Sequence variants of a minibinder against a Solitalea DUF2007 domain-containing protein

Target, the DUF2007 domain-containing protein or a domain of it: METNWIKIYTTHEWYKAELVSHLLEQENLEVVCLNKKDSSYLSFGAIELYVHQKDFTKAIEVIVLNEENPD

Starting minibinder, 92 residues: SALAKRLREGAQQALDLQRENGLSAQEAADVIIVVIALLQRRVPAGETSGLFDFAYNEARATMLKQSPRAQELANDEDFMRELASYLAGAAQ

The site comprised one face of a target helix, from Q53 to L65, and the neighbouring strand residues I6, K7 and I8. Target I6, I8, F56, I60, V64 and L65 offered nonpolar surface, bordered by the polar Q53, T57, K58 and E61. The binder met this site with its first two helices. All structures and binding outcomes described here were computed, and none was measured. Each candidate was made from and compared with the parent sequence, meaning the best design up to that point.

Candidate 1 combined R8→Q in helix 1 with Q26→V in helix 2 and was predicted to destabilize the complex severely. In the parent sequence, R8 formed a salt bridge with target E61, while Q26 lay against target I6 and hydrogen-bonded to the backbone of K7. Glutamine lacks the charge for the former interaction, and the valine side chain cannot hydrogen-bond. No reliable binding arrangement emerged, and either loss could have been responsible.

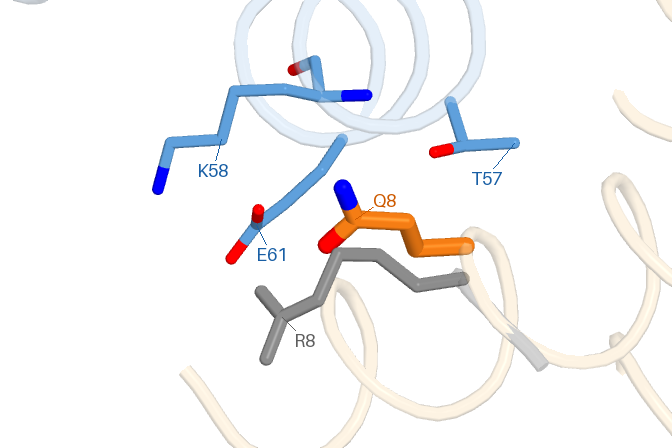
R8→Q laid onto the parent pose, with the old side chain in gray, the new one in orange and target T57, K58 and E61 in blue. These views use one predicted model apiece and draw its polar contacts as dashes; the discussion ignores those that don't recur across predictions.

Candidate 2, carrying A25→E and A29→F in helix 2, was predicted to bind far more weakly. Both alanines had rested on target I6, with binder A25 also meeting Q53 and binder A29 meeting F56. The variant could not be placed with confidence. Larger side chains may have crowded a close approach between the proteins, although neither mutation was tested alone.

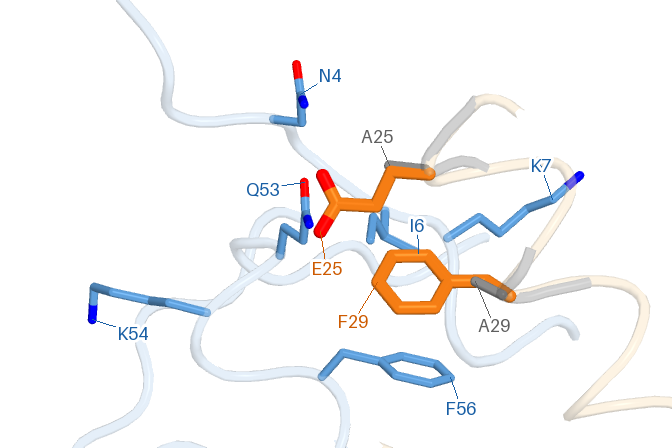
A25→E and A29→F laid onto the parent pose, near target I6, Q53 and F56.

In candidate 3, L3→H and Q26→N were together predicted to be very harmful. Binder L3, early in helix 1, had made a hydrophobic contact with target L65, for which the more polar histidine is less suited. Asparagine retains an amide but is shorter than glutamine, and may not have reached the backbone of target K7. The modelled pose was too uncertain to check either explanation.

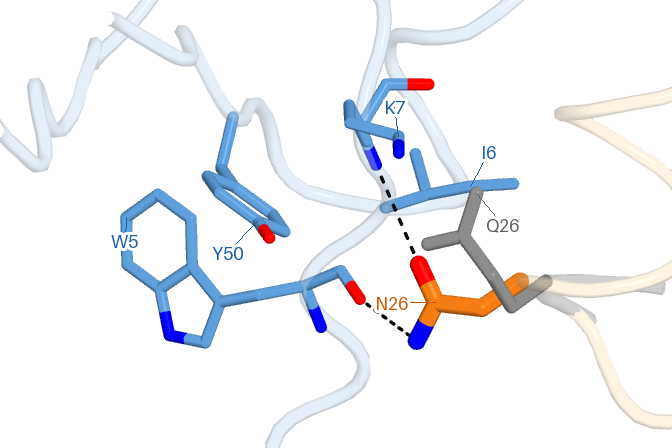
Q26→N beside target W5, I6, K7 and Y50.

Candidate 4 carried only L15→A in helix 1, which was predicted to destabilize the complex greatly. Binder L15 had merely grazed target Q53 and F56, so its direct contacts did not explain why no dependable pose remained. The leucine may have supported the binder's own helix packing or sheltered the edge of the interface.

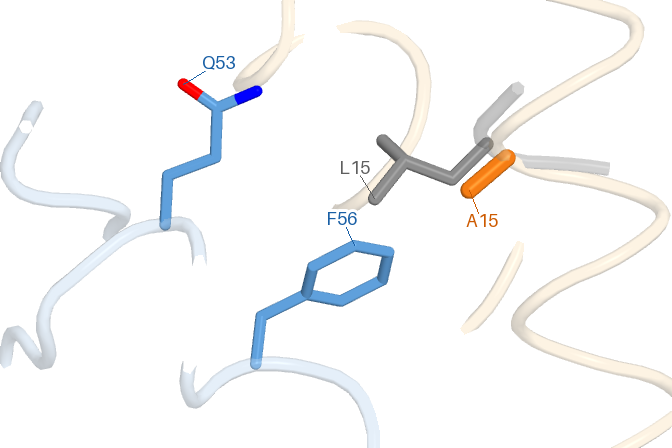
L15→A beside target Q53 and F56.

With Q26→I alone, candidate 5 was predicted to bind much more weakly. Its position on the target was unresolved. Isoleucine could in principle cover target I6, but it cannot replace the side-chain hydrogen bond to the K7 backbone. This suggested that the binder needed a polar group here to engage the strand.

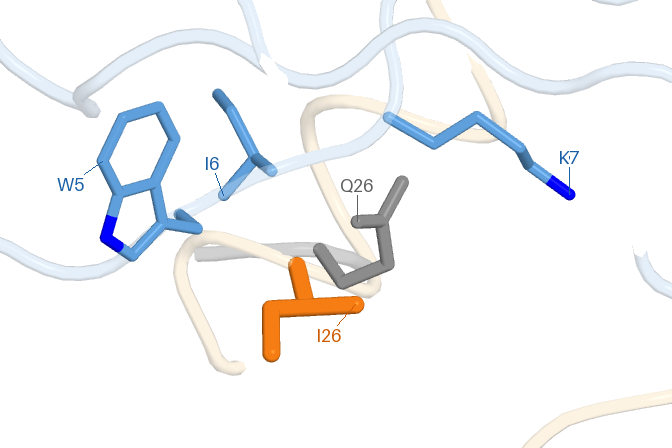
Q26→I next to target W5, I6 and K7.

Candidate 6 paired A11→S in helix 1 with Q26→E and was predicted to be strongly destabilizing. No trustworthy pose was obtained. Serine added a hydroxyl where binder A11 had fitted against target T57. Glutamate matches glutamine in length, but is charged and cannot ordinarily donate a hydrogen bond. Every substitution of binder Q26 was thus consistent with a need for a full-length neutral amide, though only isoleucine was examined in isolation.

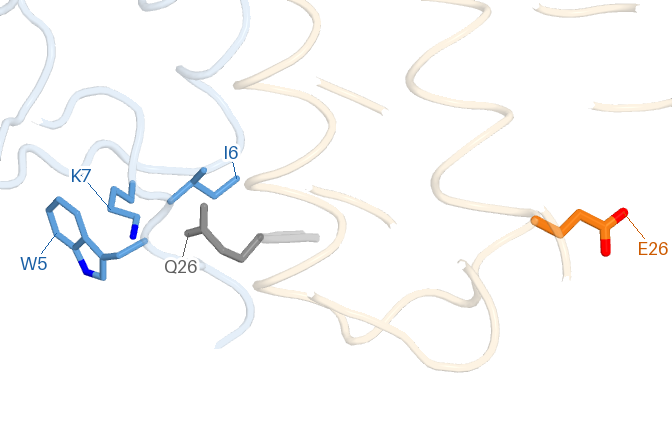
Q26→E laid onto the parent pose, with target W5, I6 and K7.

The mutations in candidate 7, L7→N in helix 1 and Q40→F in helix 2, were predicted to be harmful. Binder L7 had spanned target I60, E61 and V64, whereas asparagine only brushed V64. Phenylalanine at position 40 kept the contact that glutamine had made with target V64. Elsewhere, binder A25 and A29 lost contact with target I6. Reduced hydrophobic coverage at position 7 was a plausible cause, and the starting design remained the parent sequence.

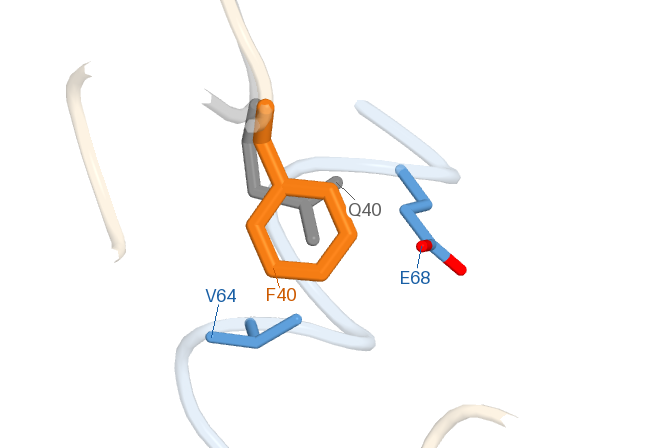
Q40→F near target V64 and E68.

Candidate 8 introduced R19→M in helix 1 and was predicted to bind more tightly. Arginine had hydrogen-bonded to target Q53, and methionine lay against that residue instead. An exposed hydrogen bond often gains little in competition with water, so a flexible, uncharged side chain may have covered this edge at lower cost. This candidate became the parent sequence.

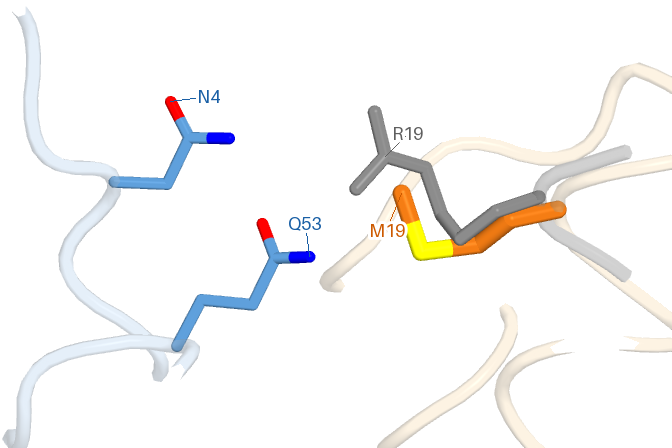
R19→M beside target N4 and Q53.

In candidate 9, the helix 2 mutations A37→R and P44→K were predicted to stabilize the complex. Neither original residue had touched the target consistently. Binder R37 now formed a salt bridge with target E67, in the loop beyond the helix, and binder K44 lightly contacted target V64, L65 and E67. Binder L7 also regained contact with target I60. The positive charges probably suited this acidic region, and removing proline may have steadied helix 2, but these contributions were not separated. Both mutations were carried forward.

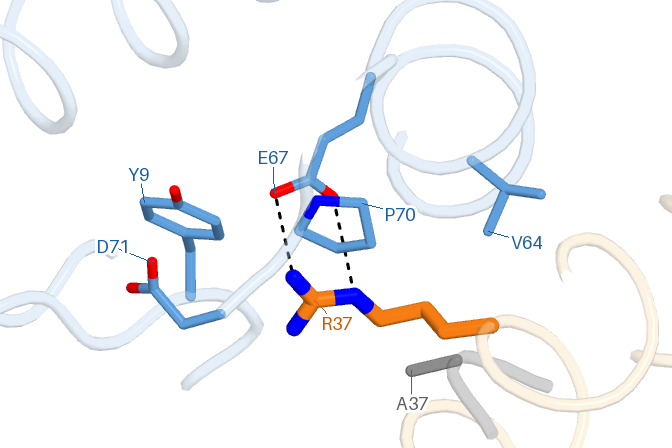
A37→R with target Y9, V64, E67, P70 and D71.

Candidate 10 made the single helix 2 mutation I33→W, which was predicted to be highly damaging. Isoleucine had nestled among target I8, F56 and I60, where strand and helix meet. Tryptophan instead lay along target I60, I63 and V64, while binder L7 lost target I60 and binder I36 lost target V64. The large ring apparently did not fit the original niche and disturbed its neighbours, so I33 was retained.

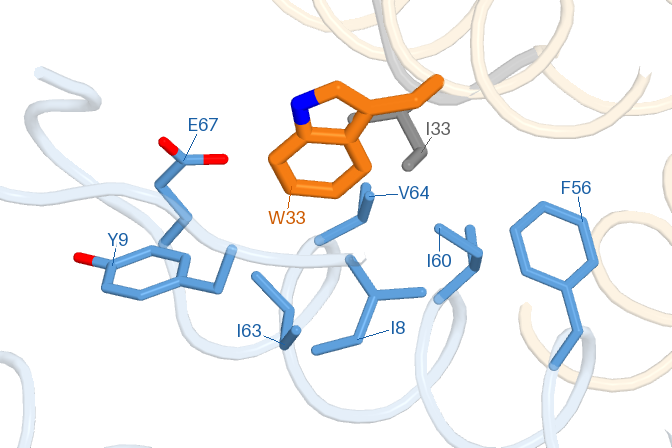
I33→W among target I8, F56, I60, I63 and V64.

Candidate 11, with I36→E in helix 2 and A91→F in helix 5, was predicted to bind more tightly. Binder I36 had sat against target V64, which glutamate only skimmed. Binder A91 had made no consistent contact, and phenylalanine just reached the same valine. Binder L7 also lost its contact with target E61. These changes did not explain the gain, which may have arisen within the binder's own fold. Both mutations entered the parent sequence.

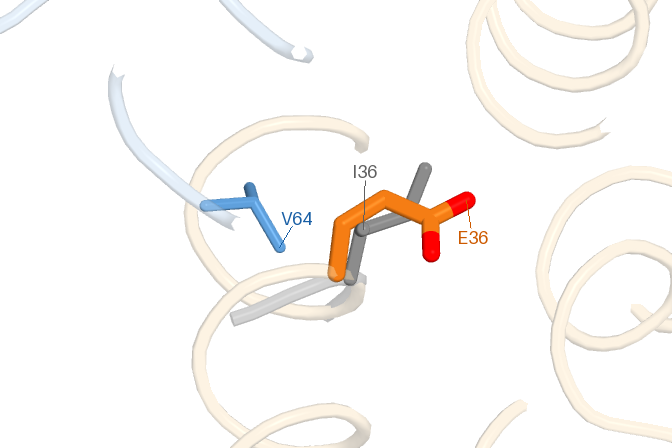
I36→E beside target V64.

For candidate 12, L7→V in helix 1 and R41→E in helix 2 were predicted to be harmless, with no clear benefit. Valine kept leucine's contact with target L65 but not those with I60 and V64. Glutamate gave up arginine's salt bridge to target E67 and its contact with P70. Binder R37 shifted from target Y9 and E67 to I63 and a salt bridge with D71, binder E36 settled against target V64, and binder R8 no longer packed against target E61. The new contacts may have offset the losses. Neither mutation was kept.

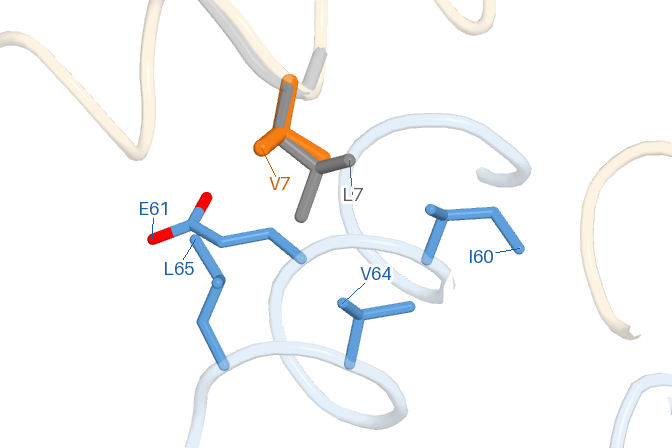
L7→V facing target I60, E61, V64 and L65.

Candidate 13 combined L15→F with Q40→R and was predicted to bind about as tightly as the parent sequence. Phenylalanine turned a marginal contact into fuller packing against target I6, Q53 and F56. Arginine reached target L65 in addition to V64, but binder K44 lost a hydrogen bond to the backbone of target E67. The broader coverage brought no net advantage, and the parent sequence stood.

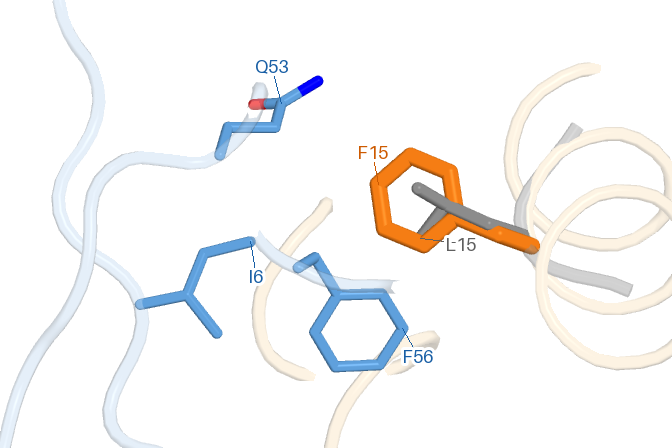
L15→F with target I6, Q53 and F56.

In candidate 14, I33→F and E36→M, both in helix 2, were predicted to destabilize the complex. Phenylalanine met target I60 and I63 but abandoned I8 and F56. Methionine, like the glutamate before it, made only glancing contact, here with target I60 and V64. Binder L7 lost target I60, and binder R37 lost target Y9. The resemblance to the tryptophan variant suggested that aromatic rings fitted position 33 poorly, although methionine may have contributed. The pair was not retained.

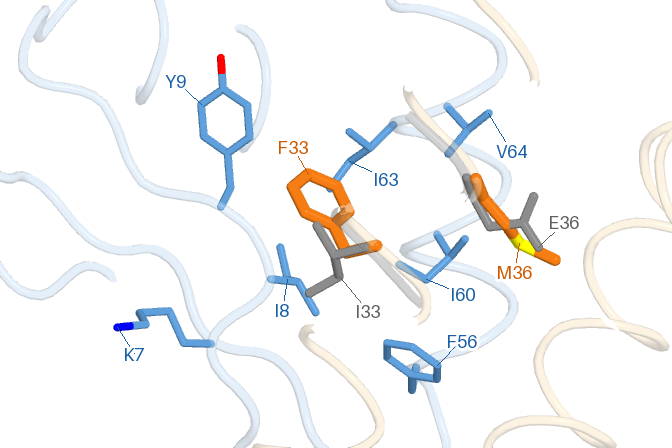
I33→F and E36→M near target I8, F56, I60, I63 and V64.

The L15→M mutation of candidate 15 was predicted to be harmless. Methionine rested on target F56, which leucine had only grazed, but the parent sequence was not displaced. Together with the alanine and phenylalanine variants, this implied that position 15 needed hydrophobic bulk more than a particular shape.

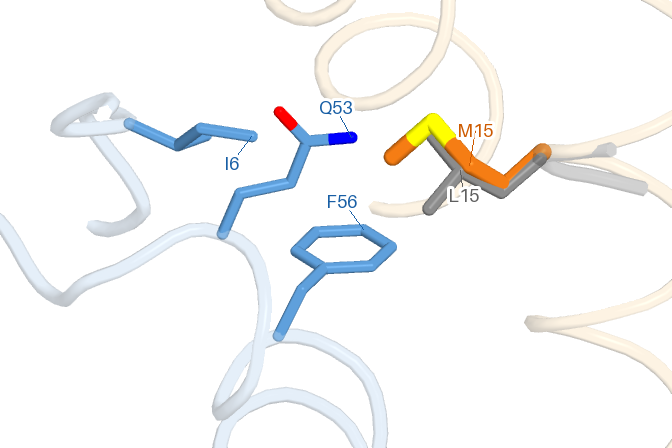
L15→M near target I6, Q53 and F56.

Candidate 16 carried Q40→R alone and was predicted to leave stability essentially unchanged. Arginine again added target L65 to the existing V64 contact, and binder K44 again lost its hydrogen bond to the backbone of target E67. The two effects may have cancelled, and the mutation was not adopted.

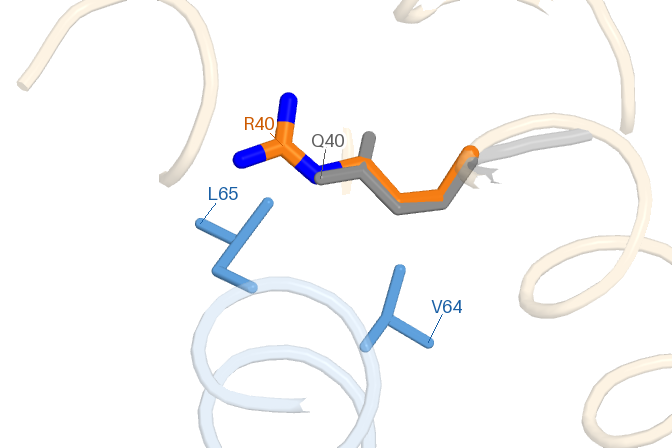
Q40→R beside target V64 and L65.

The best design overall was candidate 11, which carried R19→M, I36→E, A37→R, P44→K and A91→F. Its interface was modelled with confidence, and it was predicted to bind far more tightly than the starting design.

Final sequence: SALAKRLREGAQQALDLQMENGLSAQEAADVIIVVERLLQRRVKAGETSGLFDFAYNEARATMLKQSPRAQELANDEDFMRELASYLAGAFQ

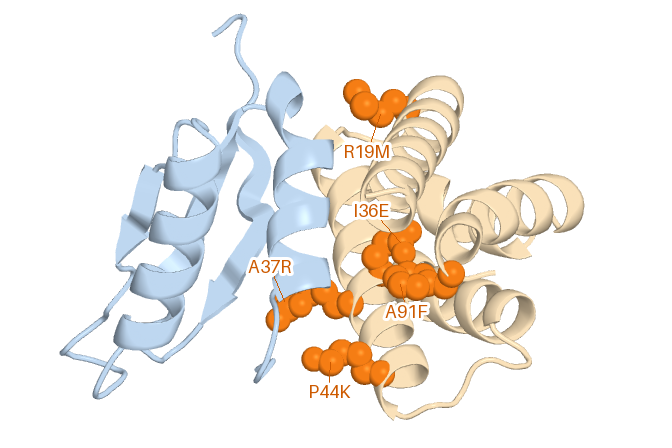
The whole final complex, with the target in pale blue, the binder in pale orange and side chains that differ from the start as orange spheres.

Overall, the predictions favored a compact aliphatic centre, with binder A29, I32 and I33 covering target I6, I8, F56 and I60. Alongside it, binder L3 and L7 met the nonpolar end of the target helix, and position 40 accepted glutamine or arginine against target V64. They also favored a sizeable hydrophobic residue at position 15 and methionine over arginine at 19. The preferred polar contacts were binder Q26 with the target K7 backbone, binder R8 with target E61, and basic residues at 37 and 44 near target E67, whereas the salt bridge from binder R41 appeared dispensable. Binder E36 and F91 were favored as a pair, for unclear reasons. The clearest changes to avoid were an aromatic ring at 33, truncation at 15 and loss of glutamine at 26. Paired mutations also cautioned against larger residues at 25 and 29 and polar ones at 3 and 7.